# Shaping a nanobody against a fungal lectin domain

The target is a ricin B lectin domain-containing protein from the Marasmiineae, a group of mushroom-forming fungi. The site spans strands and loops that mix aromatic and polar side chains.

Target sequence, possibly one domain of the protein: MLDVLLPLLHIRREVPSHPYINRTPFKAAVRFSFENLLSTSFTNLFAMAPTEIVQSGQTYRIINASSGTLLDLSQDDNRSIIGWPRNDGANQRWTVTWAGDGWTFKSVSSGMYLGIADNAVNGVPLIAKQDPTIWHIWHDQMNNENYRVYIPNTVQNWDLYDYGSKRPGDPVTLWTAWNGVHQTWKFEPV

Starting nanobody: QVQLQESGGGLVQAGGSLRLSCAASGSISSFDLMGWYRQAPGKQRELVAAIFSYGGTIYANSVKGRFTISRDNAANTVYLQMNSLKPEDTAVYYCNVYRKGPGYGEDDYWGQGTQVTVSS

The two are predicted to dock like this:
């Protein structure tokens, strides 16, 4: 299933937003115009479209753009979500799936899903949970090759604590979105 | 310190419109995020709409297509246009501006709120 569309912000003259990943119009304009593609065959659409890295059912290492450490399910408790140096472990691999109204993140190591420990307030930690939590994924406005992950319809996104500390075990929390690079992430296909 | 003053609340019949204004005592161009929240009696404060410094917007599902957030940087004012109002929109509406960074630390300023009441 092709999940690659930019989020539609407000107008149709630009590349339509991915229905599953929210984007700015600038990202769409830089990479590709979907209105031009509608006059092109379906084959040309795929050949000309920039490949969206985040696709449903695919598995990724998720790397903090500031620290270079990875989104990691702690093996100490199989619950805490932390920044950790790259390793070969399944606890740093996440299967990302479109669930109809947002995305879920499933740990390859445990089968548990990314969620939050409490209500969505600043500083609440991410944790692994039995039941899936729905997330919204956006391209970062300041660097469209990076992503932000939000609780849906809120301004709170993933934040590597302490301005993106490289310290192994640094928690990943929710925080109000601002221009900090440590709130942005790279998705590396496994 | 930045002071925020909301205005434009009041009583309106269902289906009506209101425009809320939030005037800031200083420049809003330095803030990363500006927004409107609301709180009904006995409920937690919830996001209504937010606008980023670069122009992107976020809306609560319950208000999409009916409410529009905007800003006027020259007037240091954030607006909320509320159309097709429903009794469920009855709440105190709060303006918020937020910024964070090495030069700012963390600035999270709130207005005192303006009452919106939507009658059947």
């Amino acid at each position: 299933m092709l999940d690659v569309l930019l989020p539609l912000l407000h107008i149709r003259r630009e590349v339509p937003s991915h229905p599953y990943i929210n984007r700015t119009p600038f990202k769409a304009a830089v990479r590709f115009s979907f209105e031009n593609l509608l006059s092109t065959s379906f084959t040309n659409l795929f050949a000309m479209a920039p490949t969206e890295i985040v696709q449903s059912g695919q598995t990724y290492r998720i790397i903090n753009a500031s620290s270079g450490t990875l989104l990691d399910l702690s093996q100490d408790d199989n619950r805490s979500i932390i920044g950790w140096p790259r390793n070969d472990g399944a606890n740093q691999r996440w299967t990302v799936t479109w669930a109809g109204d947002g995305w879920t993140f499933k740990s390859v190591s445990s089968g548990m899903y990314l969620g939050i420990a409490d209500n969505a307030v600043n500083g609440v930690p991410l944790i692994a949970k039995q039941d899936p939590t729905i997330w919204h994924i956006w391209h970062d406005q300041m660097n469209n090759e990076n992503y932000r992950v939000y609780i849906p319809n809120t301004v709170q996104n993933w934040d590597l604590y302490d301005y993106g500390s490289k310290r192994p075990g640094d928690p990943v929390t929710l925080w109000t979105a601002w221009n900090g690079v440590h709130q942005t992430w790279k998705f590396e296909p496994v | 310190q930045v002071q925020l003053q909301e205005s434009g609340g009041g009583l309106v019949q269902a289906g009506g419109s209101l425009r809320l204004s939030c005037a800031a005592s200083g420049s809003i161009s330095s803030f990363d995020l500006m927004g409107w929240y609301r709180q009904a009696p006995g409920k937690q404060r919830e996001l209504v709409a937010a606008i980023f410094s670069y122009g992107g917007t976020i809306y609560a599902n319950s208000v999409k297509g009916r409410f529009t957030i905007s800003r006027d940087n020259a007037a240091n004012t954030v607006y909320l246009q509320m159309n097709s109002l429903k009794p469920e929109d009855t709440a105190v509406y709060y303006c918020n501006v937020y910024r964070k960074g090495p030069g700012y630390g963390e600035d999270d300023y709130w207005g005192q709120g303006t009452q919106v009441t939507v009658s059947s």

Every structure and binding effect here is computed rather than measured. Numbering is sequential along each chain, without an antibody scheme. All swaps are in the nanobody, and each variant is made from and compared with the baseline, the best design so far.

## 1. Positions 54, 58 and 100

Together, p.Tyr54Phe and p.Ile58Arg in CDR2 and p.Lys100Arg in CDR3 are expected to reduce affinity. Phe54 and Arg100 both widen their contacts, but Arg58 gives up isoleucine's fit against target Asn153, Thr154 and Val155 for Trp138, Tyr150 and a hydrogen bond to the Thr154 backbone. Framework Lys64 also loses its bond to target Asn153. The start remains the baseline.

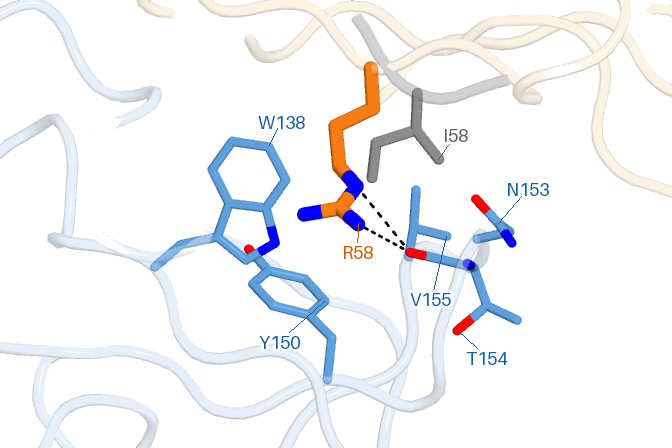
Position 58 with p.Ile58Arg (old side chain gray, new orange) beside target Trp138, Tyr150 and Asn153 to Val155 (blue). Dashes in these pictures mark polar contacts in a single prediction; the description keeps to bonds found in a majority of the models.

## 2. Positions 54 and 98

Pairing p.Tyr54Ser with p.Tyr98Thr in CDR3 is expected to reduce affinity sharply. Tyr54 rested on target Gln141, while Tyr98 hydrogen-bonded to target Trp175 and lay against Thr176 and Trp178. The smaller replacements may lack the reach, though no reliable complex emerges to check.

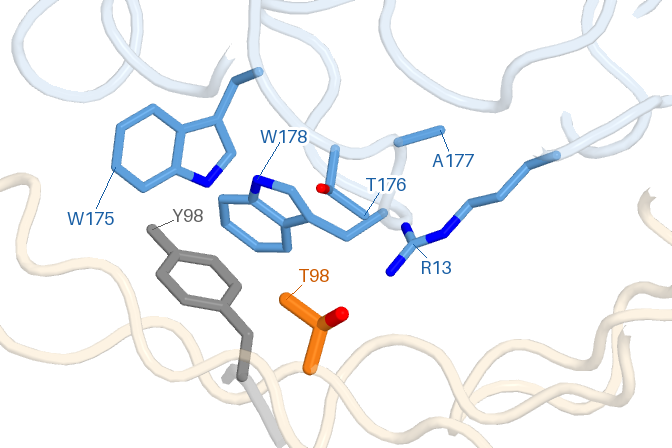
The p.Tyr98Thr swap near target Trp175, Thr176 and Trp178.

## 3. Positions 32 and 101

With p.Asp32Leu in CDR1 and p.Gly101Tyr in CDR3, expected affinity falls steeply. Asp32 leaned on target Trp178, which Gly101 only grazed. Added bulk might crowd that ring, but the variant's placement is too uncertain to tell.

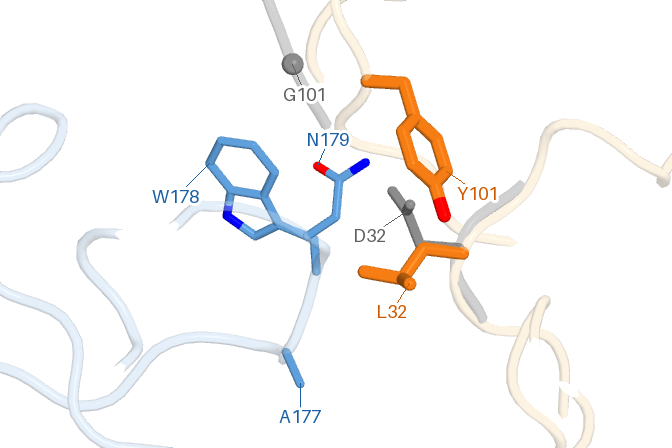
The swaps p.Asp32Leu and p.Gly101Tyr, overlaid on the earlier pose, near target Ala177, Trp178 and Asn179.

## 4. Positions 57 and 98

Combining p.Thr57Tyr in CDR2 with p.Tyr98Thr is expected to reduce affinity greatly. No dependable binding arrangement appears. Thr57 only brushed target Trp138, so suspicion falls on the repeated loss of Tyr98 and its hydrogen bond.

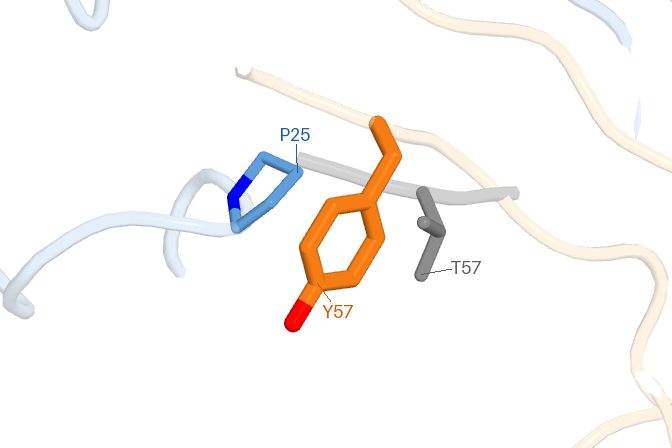
The p.Thr57Tyr swap near target Pro25.

## 5. Positions 55 and 106

The swaps p.Gly55Ser in CDR2 and p.Glu106Asp in CDR3 are expected to enhance affinity, and become part of the baseline. Glu106 skimmed target Asn122 and Trp175; the shorter Asp106 hydrogen-bonds to Trp175, a good partner for a carboxylate. Ser55, like the glycine, makes no lasting contact.

The nanobody also repositions. The backbones of its Asn61 and Gly101 bond to target Asn153 and Tyr163, respectively, while its Lys64 releases target Asn153 and its Tyr98 leaves target Trp178. The gain may reflect this whole rearrangement.

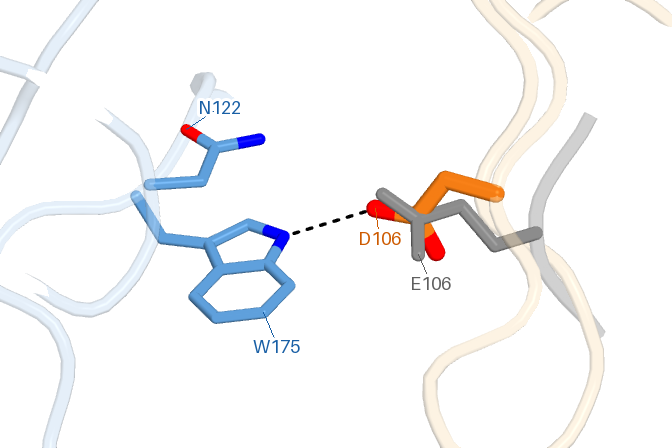
The p.Glu106Asp swap beside target Asn122 and Trp175.

## 6. Positions 32 and 54

For p.Asp32Asn with p.Tyr54Val, a large drop in affinity is expected. Asp32 met target Trp178, and Tyr54 now spanned target Gln141, Met142 and Asn179. Without a trustworthy model of the complex, contacts cannot explain the drop. The baseline stays.

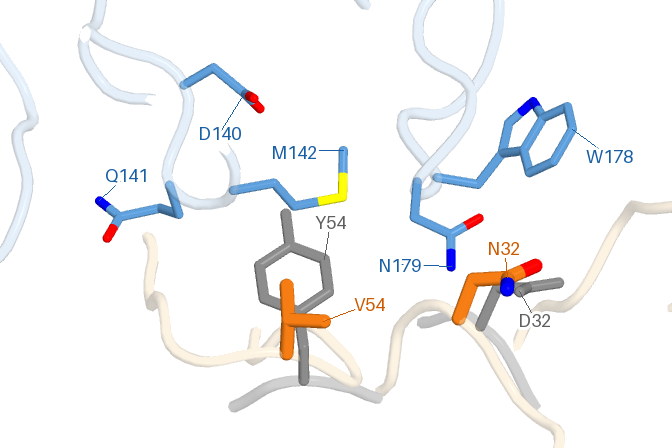
The swaps p.Tyr54Val and p.Asp32Asn near target Gln141, Met142, Trp178 and Asn179.

## 7. Positions 55, 100 and 102

Reverting with p.Ser55Gly while adding p.Lys100Leu and p.Pro102Asp in CDR3 is expected to reduce affinity severely. Lys100 bonded to target Tyr163 and lay along Trp178, whereas Pro102 hardly reached Tyr163. Leucine's side chain cannot hydrogen-bond, and losing proline may loosen the loop, but the resulting complex is unresolved.

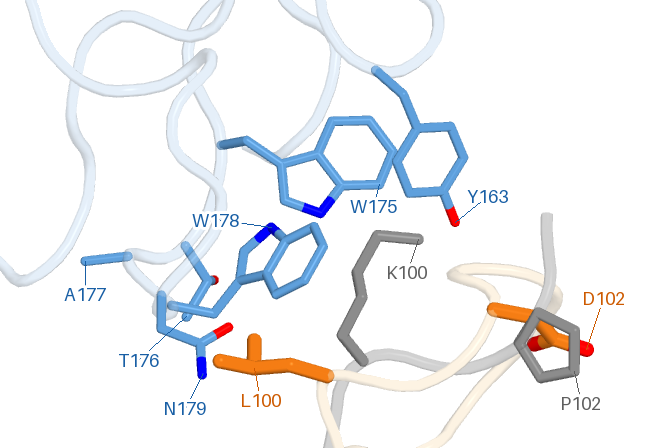
The swaps p.Lys100Leu and p.Pro102Asp, overlaid on the earlier pose, near target Tyr163, Trp175 and Trp178.

## 8. Positions 52 and 98

Under p.Phe52Asn in CDR2 and p.Tyr98His, expected affinity drops far below the baseline. Phe52 covered target Ala177 and Trp178, a greasy surface poorly suited to asparagine. Histidine may fall short of Tyr98's bond to target Trp175. Both ideas are inferences, since no credible docking results.

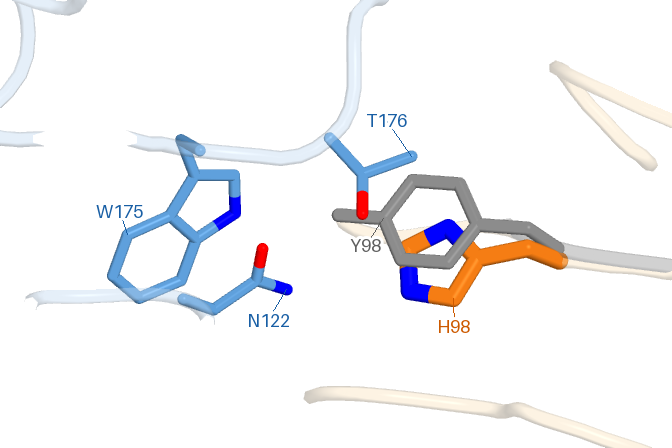
The p.Tyr98His swap, overlaid on the earlier pose, near target Asn122, Trp175 and Thr176.

## 9. Positions 55 and 56

The CDR2 neighbors p.Ser55Thr and p.Gly56Leu are expected to reduce affinity substantially. The nanobody finds no convincing placement, although Ser55 had no stable partner and Gly56 only grazed target Gln141. Perhaps the turn needs glycine's flexibility or lacks room for branched side chains.

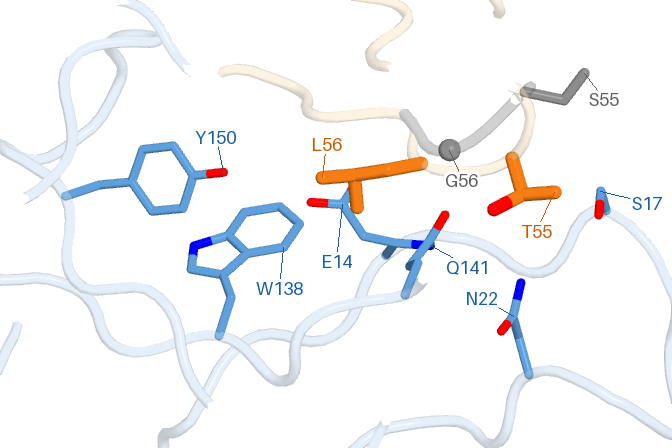
The swaps p.Gly56Leu and p.Ser55Thr, overlaid on the earlier pose, near target Trp138, Gln141 and Tyr150.

## 10. Positions 52 and 54

Together, p.Phe52Leu and p.Tyr54Val are expected to enhance affinity, giving a new baseline. The nanobody settles differently: residue 52 moves from target Ala177 and Trp178 to Tyr150 and Val155. Val54 forms a backbone-to-backbone hydrogen bond with target Gln141 and nestles against Arg148, Trp178 and Asn179. Ser55 now touches and bonds to target Tyr150, while CDR3 loses contacts through Gly101 and Tyr104.

Smaller hydrophobic residues seem to let CDR2 sit closer. Val54 also appeared in variant 6, so its value probably depends on its company.

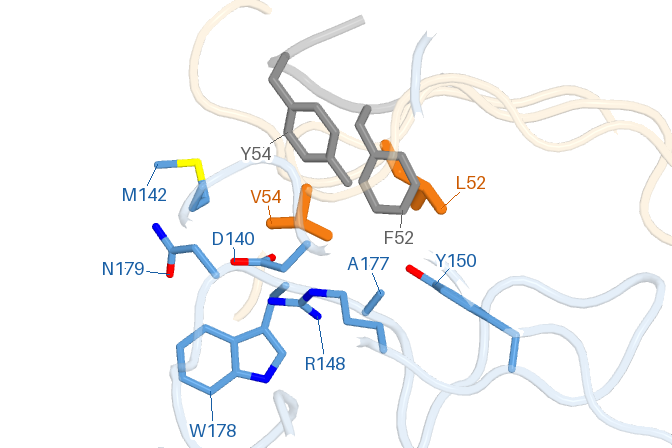
The swaps p.Tyr54Val and p.Phe52Leu, with the old binder overlaid on the new pose, near target Arg148, Tyr150, Trp178 and Asn179.

## 11. Positions 32, 54 and 59

The trio p.Asp32Tyr, p.Val54Gln and p.Tyr59Thr (CDR2) is expected to reduce affinity markedly. Tyr32 spreads from target Trp178 onto Ala177 and Asn179, and position 59 still just brushes target Asn153. However, the longer, polar Gln54 keeps none of valine's contacts, and Ser55 lets go of target Tyr150. CDR2 coming loose is the likely cost, and the baseline holds.

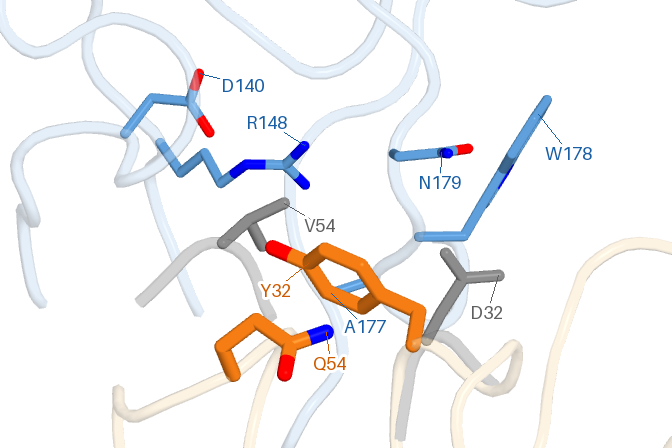
The swaps p.Val54Gln and p.Asp32Tyr, with the old binder overlaid on the new pose, near target Arg148, Trp178 and Asn179.

## 12. Positions 53, 98 and 100

With p.Ser53Pro in CDR2, p.Tyr98Asp and p.Lys100Arg, a steep loss of affinity is expected. Ser53 lightly met target Gln141 and Met142, while Tyr98 and Lys100 both engaged target Trp175. Proline may strain CDR2, and aspartate lacks tyrosine's ring, but the modelled complex is too doubtful to separate the causes.

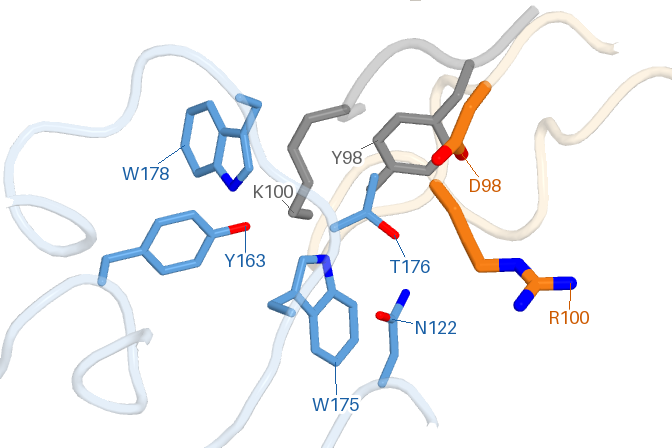
The swaps p.Lys100Arg and p.Tyr98Asp, overlaid on the earlier pose, near target Tyr163, Trp175 and Trp178.

## 13. Positions 54 and 57

Introducing p.Val54Glu and p.Thr57Leu is expected to reduce affinity considerably. Glu54 loses valine's hold on the target, and Leu57 stays peripheral. As the nanobody moves, Leu52 slides back to target Ala177 and Trp178, and Ser55 loses its bond to target Tyr150. Like glutamine, glutamate seems a poor match for valine's niche, despite target Arg148 offering an opposite charge.

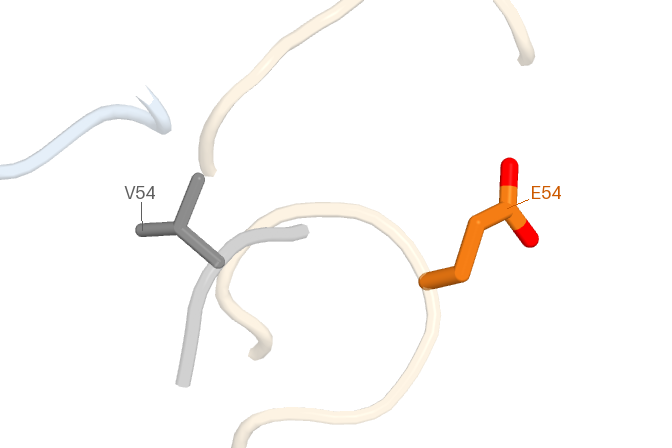
The p.Val54Glu swap, with the old binder overlaid on the new pose and no target residue close enough to draw.

## 14. Positions 32, 33 and 57

The CDR1 swaps p.Asp32Asn and p.Leu33Val, joined by p.Thr57Leu, are expected to enhance affinity. All are carried forward. Asn32 keeps aspartate's contact with target Trp178 and adds a hydrogen bond to Asn179, plausibly because an amide can both donate and accept. Val33 still meets target Val155, and Leu57 only skims target Trp138.

Elsewhere, Ser55's backbone bonds to target Thr24, Val54 leaves target Trp178, and Lys100 trades its bond with target Tyr163 for close contact. Asn32 was also in variant 6, so context again appears to matter.

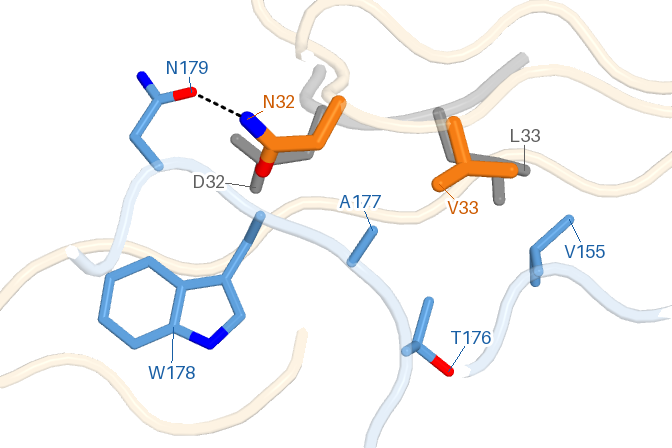
The swaps p.Asp32Asn and p.Leu33Val near target Val155, Trp178 and Asn179.

## 15. Positions 54, 58 and 101

Combined, p.Val54Ile, p.Ile58Ser and p.Gly101Thr are expected to reduce affinity heavily. Ile54 preserves the backbone bond to target Gln141, but little Ser58 loses isoleucine's contact with target Tyr150, and Thr101 finds no partner. The nanobody shifts, breaking the bonds from Asn32 to target Asn179 and from Ser55 to target Thr24. These losses may explain why the baseline stands.

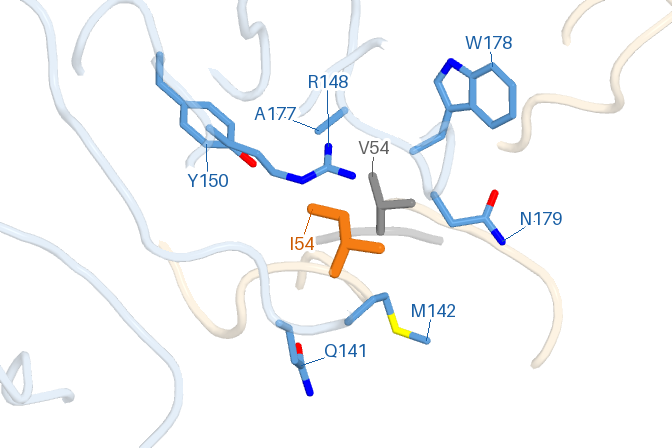
The p.Val54Ile swap among target Gln141, Met142, Arg148 and Asn179.

## 16. Positions 33, 98 and 101

Expected affinity declines with p.Val33Lys, p.Tyr98Phe and p.Gly101Thr. Phe98 stays against target Thr176 but, lacking a hydroxyl, loses the bond to Trp175. Lys33 keeps the contact with target Val155 while bringing charge to a nonpolar spot, and Thr101 remains unengaged. Any of these could outweigh the contacts gained elsewhere.

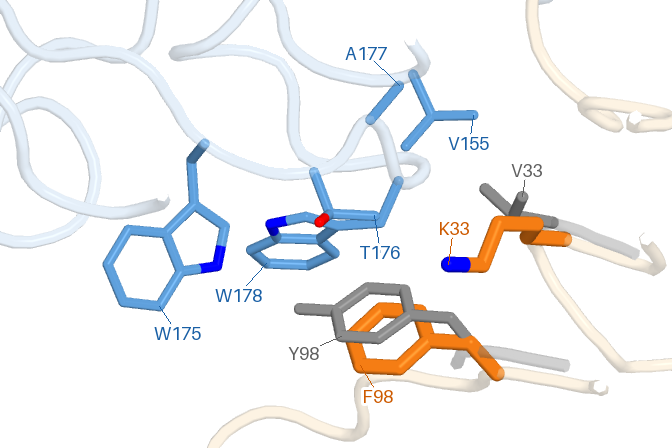
The swaps p.Tyr98Phe and p.Val33Lys near target Val155, Trp175 and Thr176.

## 17. Positions 55 and 100

Pairing p.Ser55Gly with p.Lys100Arg is expected to reduce affinity. Arg100 adds a bond to target Tyr163 and contact with Trp175. Gly55, though, gives up serine's bonds to target Thr24 and Tyr150 and its fit against Trp138, and Ile58 also leaves target Tyr150. The weakened CDR2 contacts probably dominate, and the baseline is unchanged.

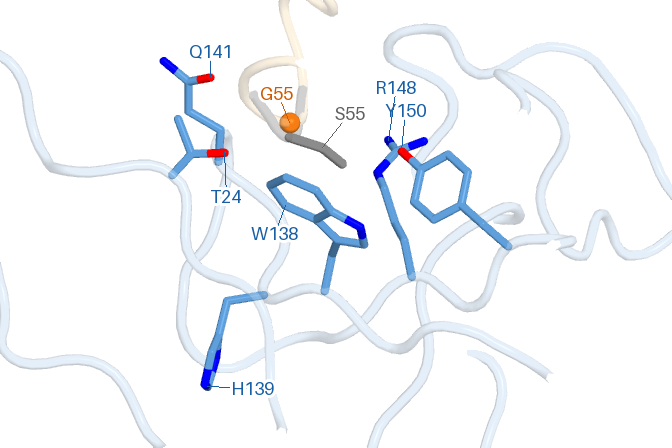
The p.Ser55Gly swap near target Thr24, Trp138 and Tyr150.

## What the predictions favor

Variant 14 is the best design, with a confidently modelled interface and predicted affinity far above the start. It carries p.Asp32Asn, p.Leu33Val, p.Phe52Leu, p.Tyr54Val, p.Gly55Ser, p.Thr57Leu and p.Glu106Asp.

Final nanobody: QVQLQESGGGLVQAGGSLRLSCAASGSISSFNVMGWYRQAPGKQRELVAAILSVSGLIYANSVKGRFTISRDNAANTVYLQMNSLKPEDTAVYYCNVYRKGPGYGDDDYWGQGTQVTVSS

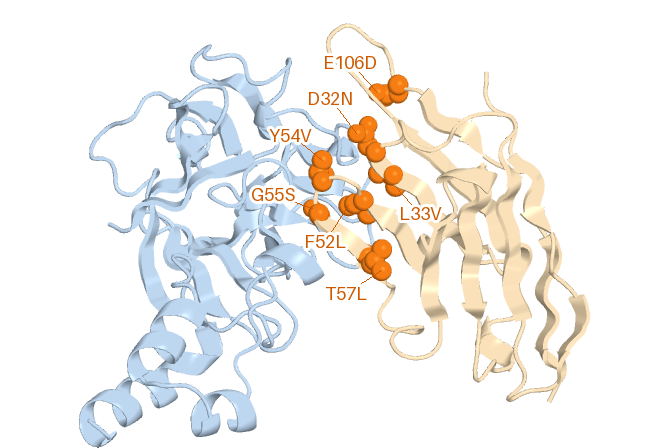
The final complex, with the target pale blue, the binder pale orange and side chains changed from the start as orange spheres.

No swap was tested alone, so these preferences apply in combination. In CDR2, the predictions favor compact side chains: Leu52 and Ile58 against target Tyr150, Val54 with its backbone paired to target Gln141, and polar Ser55 bonding to target Tyr150 and Thr24.

Around target Trp175 to Asn179, they favor an amide at 32, Tyr98 with both ring and hydroxyl, and Lys100 lying against target Tyr163 and Trp178. Nonpolar Val33 and framework Leu47 cover target Val155, while framework Asn61 bonds to target Asn153.

They argue against long polar residues at 54, replacing Tyr98 or Ile58, and enlarging Gly56 or Gly101. Extra contacts, like those of Tyr32 or Arg100, bring no predicted gain in variants where CDR2 loses its hold.